Designing a nanobody against a universal stress protein

A leucine on one of this target's helices offers a greasy foothold to anything that lands beside it. The target is a universal stress protein, or possibly one domain of it, and the binder is a nanobody, a single antibody domain with three binding loops called CDR1, CDR2 and CDR3. Every structure and binding effect described here comes from computation, and none has been measured.

The target sequence is: MYQKIVVPIDNSDTAAAAFDHALALAQLAKSELILLHVSDISRATIASSVMPGLDLPSYDEQRDRVEGEIQAMLDRLSLQAQNQGIACSNRLIEQRGGNAADALLKAAALVHADLIVMGTHGYSGFMHLIFGSMAESLLHRTTIPVLLVRLNEDDDE

The starting nanobody is: QVQLQESGGGLVQPGGSLRLSCAASGLTFGVKLMSWYRQAPGKERELVATTFMDLPLTQYADSVKGRFTISRDNAKNTVSLQMNSLKPEDTAVYYCNLLQFRGGERNDYWGQGTQVTVSS

Computed backbone of the complex, before any changes:
């Protein structure tokens, strides 16, 4: 029985679907949810996320804004689960370089997670036919069971 | 609007079988759990069986394990409960329930119920 479920979260639609599946699983199995985000806060990562035409803030300002938005999202999702009677916590993991899947798996092991529920793709807008690099790397390395969630509506003509 | 319609209830002798069906209409996108609950006179409503609509994951109340089987037909948005080896203690109104999760919100829908009576 899955008792501690780790849910990697970002702004993608597949992550939103993964969260909905995790809520349903926790309702069924009376599970605790742990929402995780691995953030690689580097100048290149921050710079690549800036919208065209905006003044580029300093590195520290961009980092604080991005992390603040992610933390607010994690807090909102945790509250949604808690309002439904589901134990839920969250954690933003800062990482400078390295493999995001490793950071996620290390965090999942530390909380003794027995399931990971995640989207097949992240925010980058990958084509439906290819796993995202995070999911692919995680599946190669994990010893924790993984439930992968994808959006079927993108397959319709 | 979401609507749930149960069918298949009735009177049966102990040891007999019945198959309940719940047809759902008006469904929207989201993750769905469909369940059967039952309520005997003077008792609280209790969970009998639950299934994901899009995953092969089910759960049963201990009192019905090995006797009842929940199944689904996603093409028809229908969930069924096969009830075997029925006992007088299984006499109740059986309700279909849908929990739908979308955007982190849960919506809860109920059918009107169907009577199952197990009596000699």
């Amino acid at each position: 029985m899955y008792q501690k479920i780790v849910v990697p979260i970002d702004n993608s639609d597949t992550a939103a679907a993964a969260f909905d599946h995790a809520l349903a699983l926790a309702q069924l199995a009376k599970s605790e949810l742990i929402l995780l985000h691995v953030s690689d806060i580097s100048r290149a990562t921050i710079a690549s996320s800036v919208m065209p035409g905006l003044d580029l803030p300093s590195y520290d300002e961009q980092r604080d804004r991005v992390e603040g938005e992610i933390q607010a999202m994690l807090d909102r999702l945790s509250l949604q689960a808690q309002n439904q009677g589901i134990a839920c916590s969250n954690r933003l993991i800062e990482q400078r370089g390295g493999n995001a899947a490793d950071a996620l798996l290390k965090a999942a092991a530390l909380v003794h997670a027995d399931l990971i529920v995640m989207g097949t793709h992240g925010y980058s807008g990958f084509m439906h036919l290819i796993f995202g690099s995070m999911a692919e790397s995680l599946l190669h390395r994990t010893t924790i069971p993984v439930l992968l969630v994808r959006l079927n509506e993108d397959d319709d003509e | 609007q979401v609507q749930l319609q149960e069918s298949g209830g009735g009177l049966v002798q102990p040891g007999g079988s019945l198959r309940l069906s719940c047809a759902a209409s008006g469904l929207t996108f989201g993750v769905k759990l469909m369940s059967w609950y039952r309520q005997a006179p003077g008792k609280e409503r209790e969970l009998v069986a639950t299934t994901f609509m899009d995953l092969p994951l089910t759960q049963y109340a201990d009192s019905v394990k090995g006797r009842f089987t929940i199944s689904r037909d996603n093409a028809k948005n229908t969930v069924s409960l096969q009830m075997n080896s029925l006992k007088p203690e299984d006499t109740a109104v059986y309700y279909c329930n849908l929990l739908q999760f979308r955007g982190g919100e849960r919506n809860d829908y109920w059918g009107q119920g169907t009577q199952v009576t197990v009596s000699s």

Residues are numbered sequentially along each chain, without an antibody numbering scheme. That leucine is the target's L28, and its helix also presents D20, H21, L23, A24, L25 and Q27. In the starting model, CDR1 lies over the middle of this stretch, CDR2 covers L28 and reaches the target's L147 on a strand, and CDR3 bridges to Q80 and Q84 on another helix. Each round makes one replacement in the parent, meaning the best design so far, and compares the two.

Round 1 tries Q59L in CDR2, and the model says it greatly weakens the interface. The binder's Q59 rests against the target's L28, so a leucine might seem a natural partner, yet the variant has no reliable docked position. The polar end of glutamine may suit a partly exposed spot, though the contacts don't settle this. The starting design remains the parent.

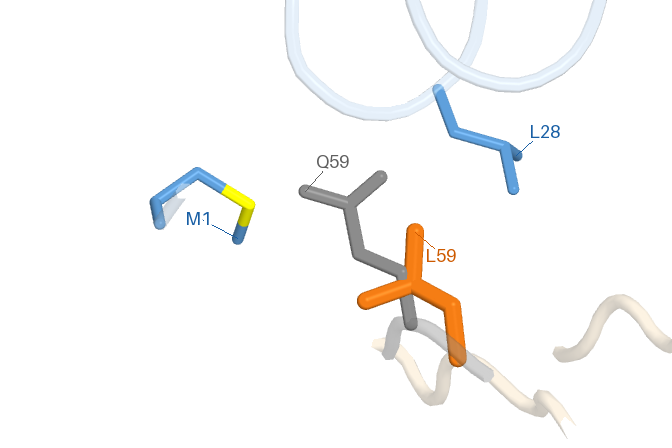
Q59L beside the target's M1 and L28, with the old side chain in gray, the new one in orange and target residues in blue. Each close-up shows one of several predicted models, with close polar atoms joined by dashes; the description keeps to bonds found in a majority of the models.

Round 2 brings V31P to CDR1, and this binder is predicted to outbind the parent. Valine lies against the target's D20 and H21, and proline keeps both while adding A24. Nearby, the binder's L33 picks up the target's L28 as F52 lets go of it. Proline's compact ring probably fits well over the small alanine, and its restricted backbone may steady the loop. V31P is carried forward.

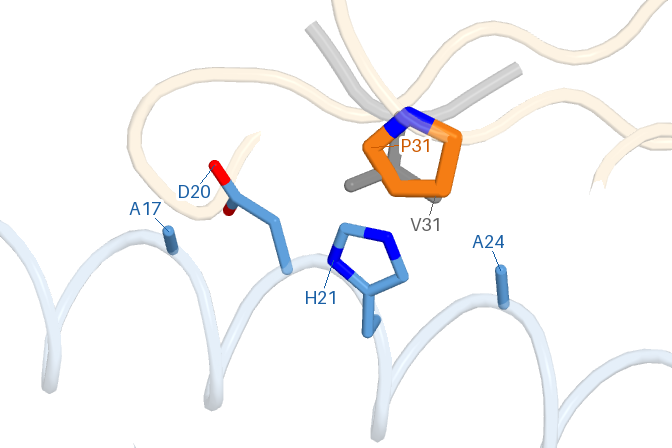
V31P with the target's A17, D20, H21 and A24.

Round 3 tests G104A in CDR3. All told, the variant is expected to bind far more weakly. The binder's G104 hydrogen bonds through its backbone to the target's D20 and Q84, linking the two helices, and with alanine the model finds no convincing complex. Even a methyl group may be too much here, or the loop may need backbone angles that only glycine adopts easily. The parent keeps its glycine.

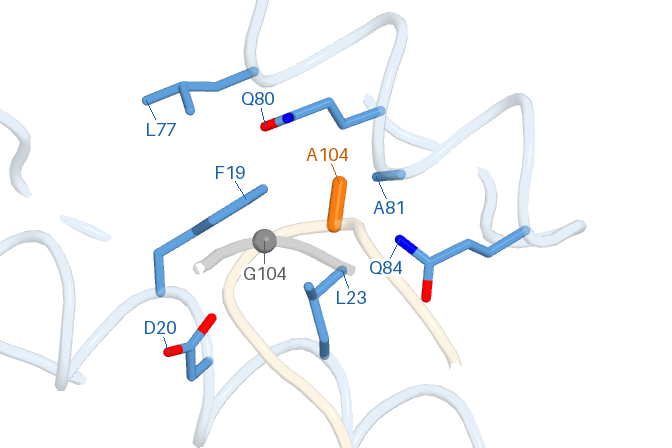
G104A laid onto the parent's pose, among the target's F19, D20, L23, L77, Q80, A81 and Q84.

Round 4 returns to CDR1 with P31Y, which the model says weakens the interface severely. Proline sits against the target's D20, H21 and A24, whereas the tyrosine variant cannot be placed with confidence. Since valine and proline both dock, the likely trouble is size, with a large aromatic ring holding the loop away from the helix. Proline stays.

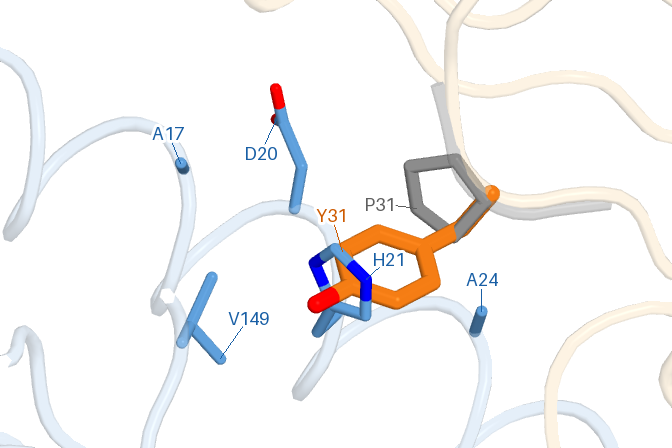
P31Y laid onto the parent's pose, near the target's A17, D20, H21, A24 and V149.

Round 5 makes R106M in CDR3, giving a binder predicted to outperform the parent. Arginine hydrogen bonds to the target's Q27 and to the backbone of Q84, and also leans on Q84. Methionine lies against both glutamines, and its own backbone hydrogen bonds to Q84. Elsewhere, the binder's F29 loses touch with the target's D155. Glutamine has a nonpolar stem beneath its amide, and a flexible, uncharged side chain may cover those stems without the cost of pulling a charge out of water. The parent now carries V31P+R106M.

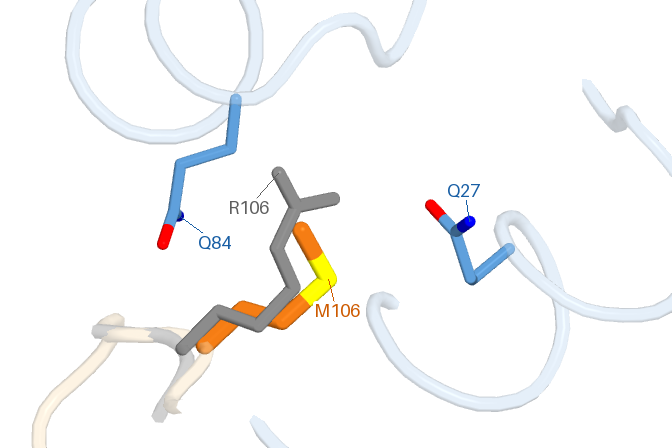
R106M with the target's Q27 and Q84.

Round 6 tries R102I, also in CDR3. On balance, the variant is computed to bind much more weakly. The binder's R102 only grazes the target's D20, yet isoleucine leaves the model without a dependable binding mode. So light a contact does not explain so large a loss. Arginine may help through longer-range attraction to the aspartate, or the branched isoleucine may distort the loop. R102 is retained.

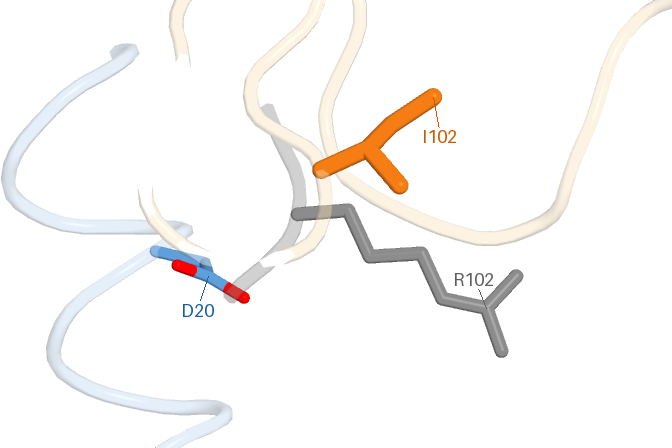
R102I laid onto the parent's pose, beside the target's D20.

Round 7 puts F52L into CDR2, and the model says the interface holds up about as well as before. In the current parent, the binder's F52 touches the target's A24, L25 and, once again, L28. Leucine reaches the same residues, although the binder's F29 slips off the target's N152. This nonpolar patch appears to need hydrophobic cover without requiring an aromatic ring. With no clear gain, the parent is unchanged.

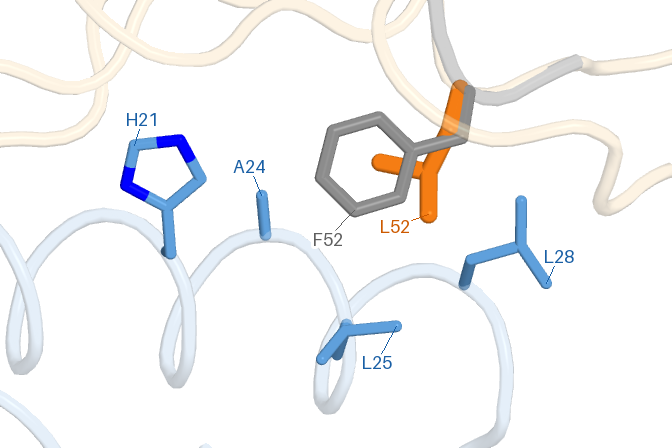
F52L with the target's H21, A24, L25 and L28.

Round 8 introduces K32Y in CDR1, and the resulting binder is predicted to underperform the parent. Neither lysine nor tyrosine makes lasting contact with the target, and the only addition is between the binder's M106 and the target's I86. The contacts leave the decline unexplained, though an indirect effect on the neighboring P31 and L33 is possible. Lysine stays.

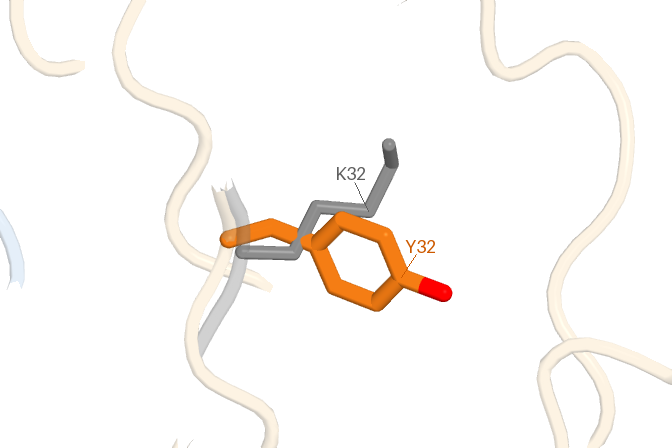
K32Y, with no target residue close enough to be drawn.

Round 9 tests G103K in CDR3. Overall, the variant is expected to bind about as strongly as the parent. The binder's G103 hydrogen bonds to the target's D20 through its backbone, and lysine preserves that bond. Its positive charge forms no salt bridge with the aspartate in the model, which suggests that the side chain points away. The replacement is not adopted.

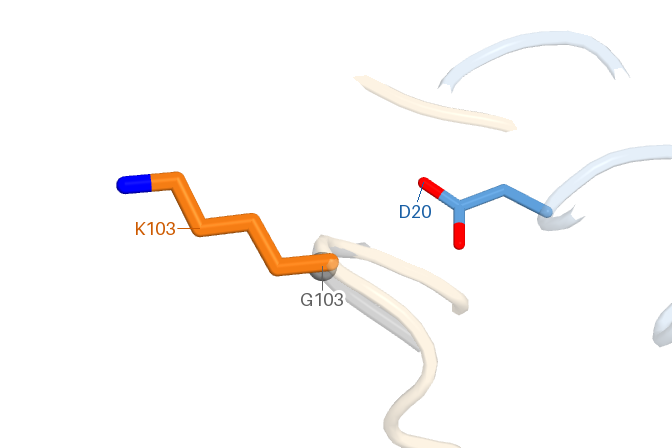
G103K beside the target's D20.

Round 10 tries G103Y at the same position, and the model says it leaves the interface about as strong. Tyrosine keeps the backbone hydrogen bond to the target's D20 and adds one to Q80, while the binder's F29 loses the target's N152. With glycine, lysine and tyrosine all faring alike, position 103 seems to work through its main chain and to have room to spare. The parent again stays as it is.

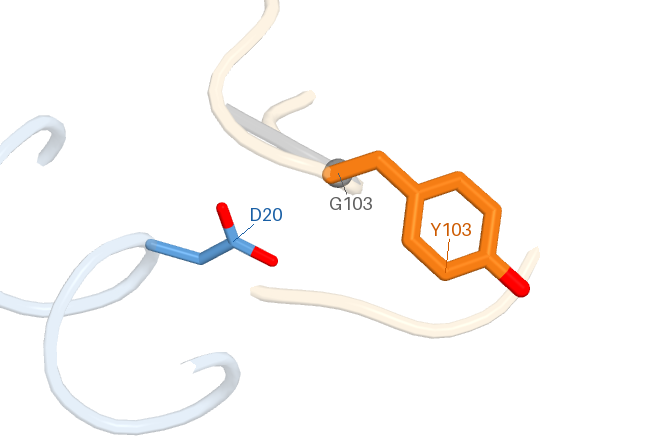
G103Y beside the target's D20.

Round 11 makes M106Y in CDR3, and this binder is predicted to fall far short of the parent. Methionine nestles against the target's Q27 and Q84, with a backbone hydrogen bond to the latter, but tyrosine yields no trustworthy complex. Arginine and methionine are both slender and flexible, so a broad, rigid ring probably cannot follow the same path past the glutamines. M106 is kept.

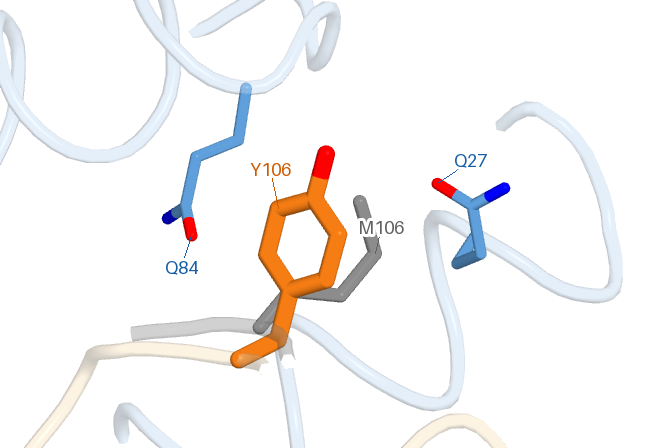
M106Y laid onto the parent's pose, with the target's Q27 and Q84.

Round 12 brings T28S to CDR1. Taken as a whole, the variant is computed to bind much as the parent does. Neither the binder's threonine nor the serine holds a steady contact with the target, so dropping a methyl group plausibly costs little. The neighboring F29 comes off the target's N152, as it has in other neutral rounds, which suggests that this contact is dispensable. The parent keeps threonine.

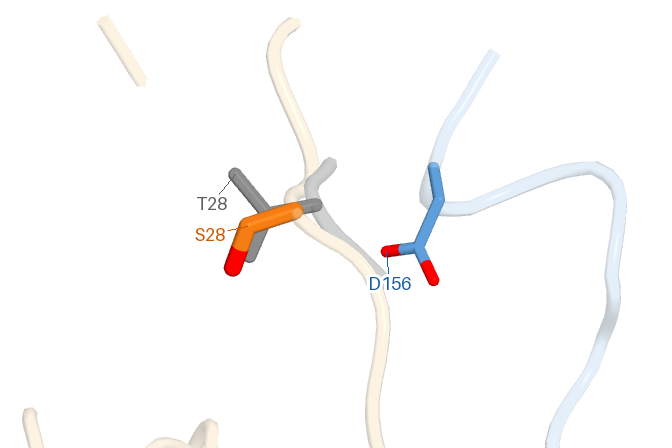
T28S near the target's D156.

Round 13 places L57K in CDR2, and the model says it weakens the interface sharply. The binder's L57 rests on the target's Y2 and L28, and the lysine variant finds no convincing way to dock. A likely reason is that it puts a charge against an aromatic ring and a leucine, where a nonpolar side chain fitted comfortably. L57 remains.

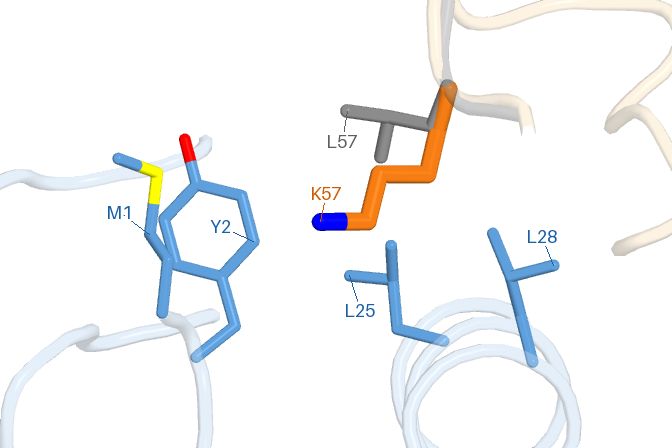
L57K laid onto the parent's pose, near the target's M1, Y2, L25 and L28.

Round 14 tests G104D in CDR3, giving a binder predicted to trail the parent by a wide margin. Glycine's backbone bonds to the target's D20 and Q84 give way to a complex the model cannot position reliably. Repulsion from D20 could contribute, but neutral alanine fares badly too, so the simpler inference is that this spot tolerates side chains poorly. Glycine stays.

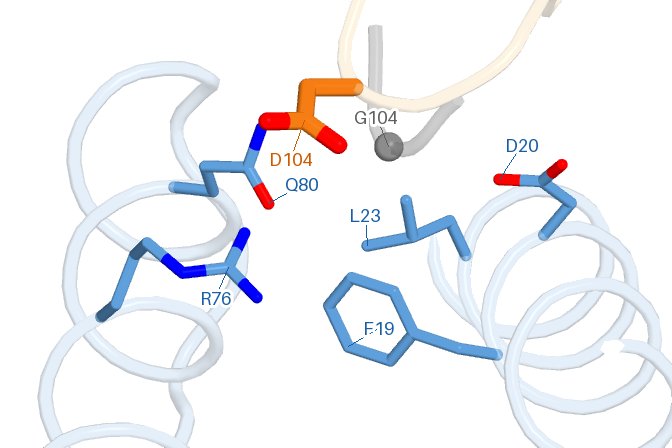
G104D laid onto the parent's pose, among the target's F19, D20, L23, R76 and Q80.

Round 15 tries L33W in CDR1. All told, the variant is expected to bind far more weakly. The binder's L33 lies against the target's Q27 and L28. Tryptophan keeps L28, touches A24 and hydrogen bonds to its backbone, but gives up Q27. The bulky ring may disturb the fit along the helix by more than a new hydrogen bond can repay. The parent keeps leucine.

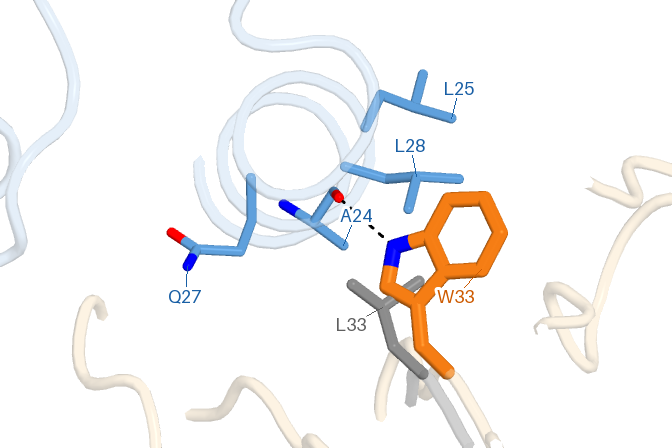
L33W with the target's A24, L25, Q27 and L28.

The best design overall is V31P+R106M. It is predicted to bind far better than the starting nanobody, though its modelled interface is only moderately confident.

Its sequence is: QVQLQESGGGLVQPGGSLRLSCAASGLTFGPKLMSWYRQAPGKERELVATTFMDLPLTQYADSVKGRFTISRDNAKNTVSLQMNSLKPEDTAVYYCNLLQFRGGEMNDYWGQGTQVTVSS

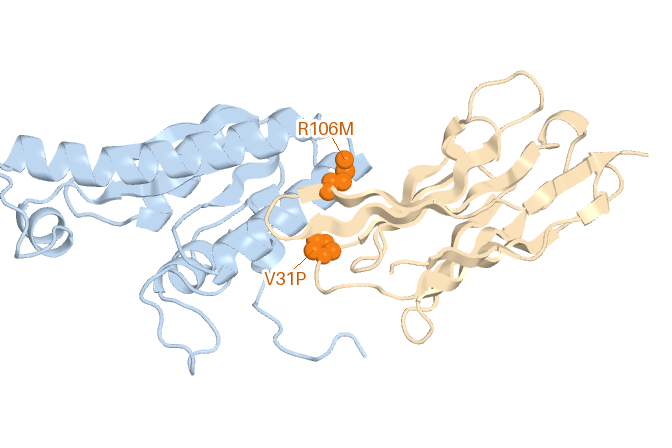
The whole final complex, with the target in pale blue, the binder in pale orange and the side chains that differ from the start as orange spheres.

The predictions favor a binder that fits closely along the target's helix from D20 to L28. They prefer a compact residue at binder position 31, with proline the best tried, and leucine over tryptophan at 33. Over the target's nonpolar A24, L25, L28 and Y2, they favor phenylalanine or leucine at binder position 52 and leucine at 57, with glutamine kept at 59. The binder's D54 hydrogen bond to H21 and F101 contacts with L23, A24 and Q27 are present in both the starting and final models, but were not tested.

Between the target's helices, the predictions favor glycine at binder position 104, bonding through its backbone to D20 and Q84, and a flexible, uncharged methionine at 106 against Q27 and Q84. Binder positions 28 and 103 accept the replacements tried, while K32 and R102 are best left alone despite their scant contact. What the models suggest avoiding is a bulky aromatic at 31, 33 or 106, a lysine at 57, and a side chain at 104.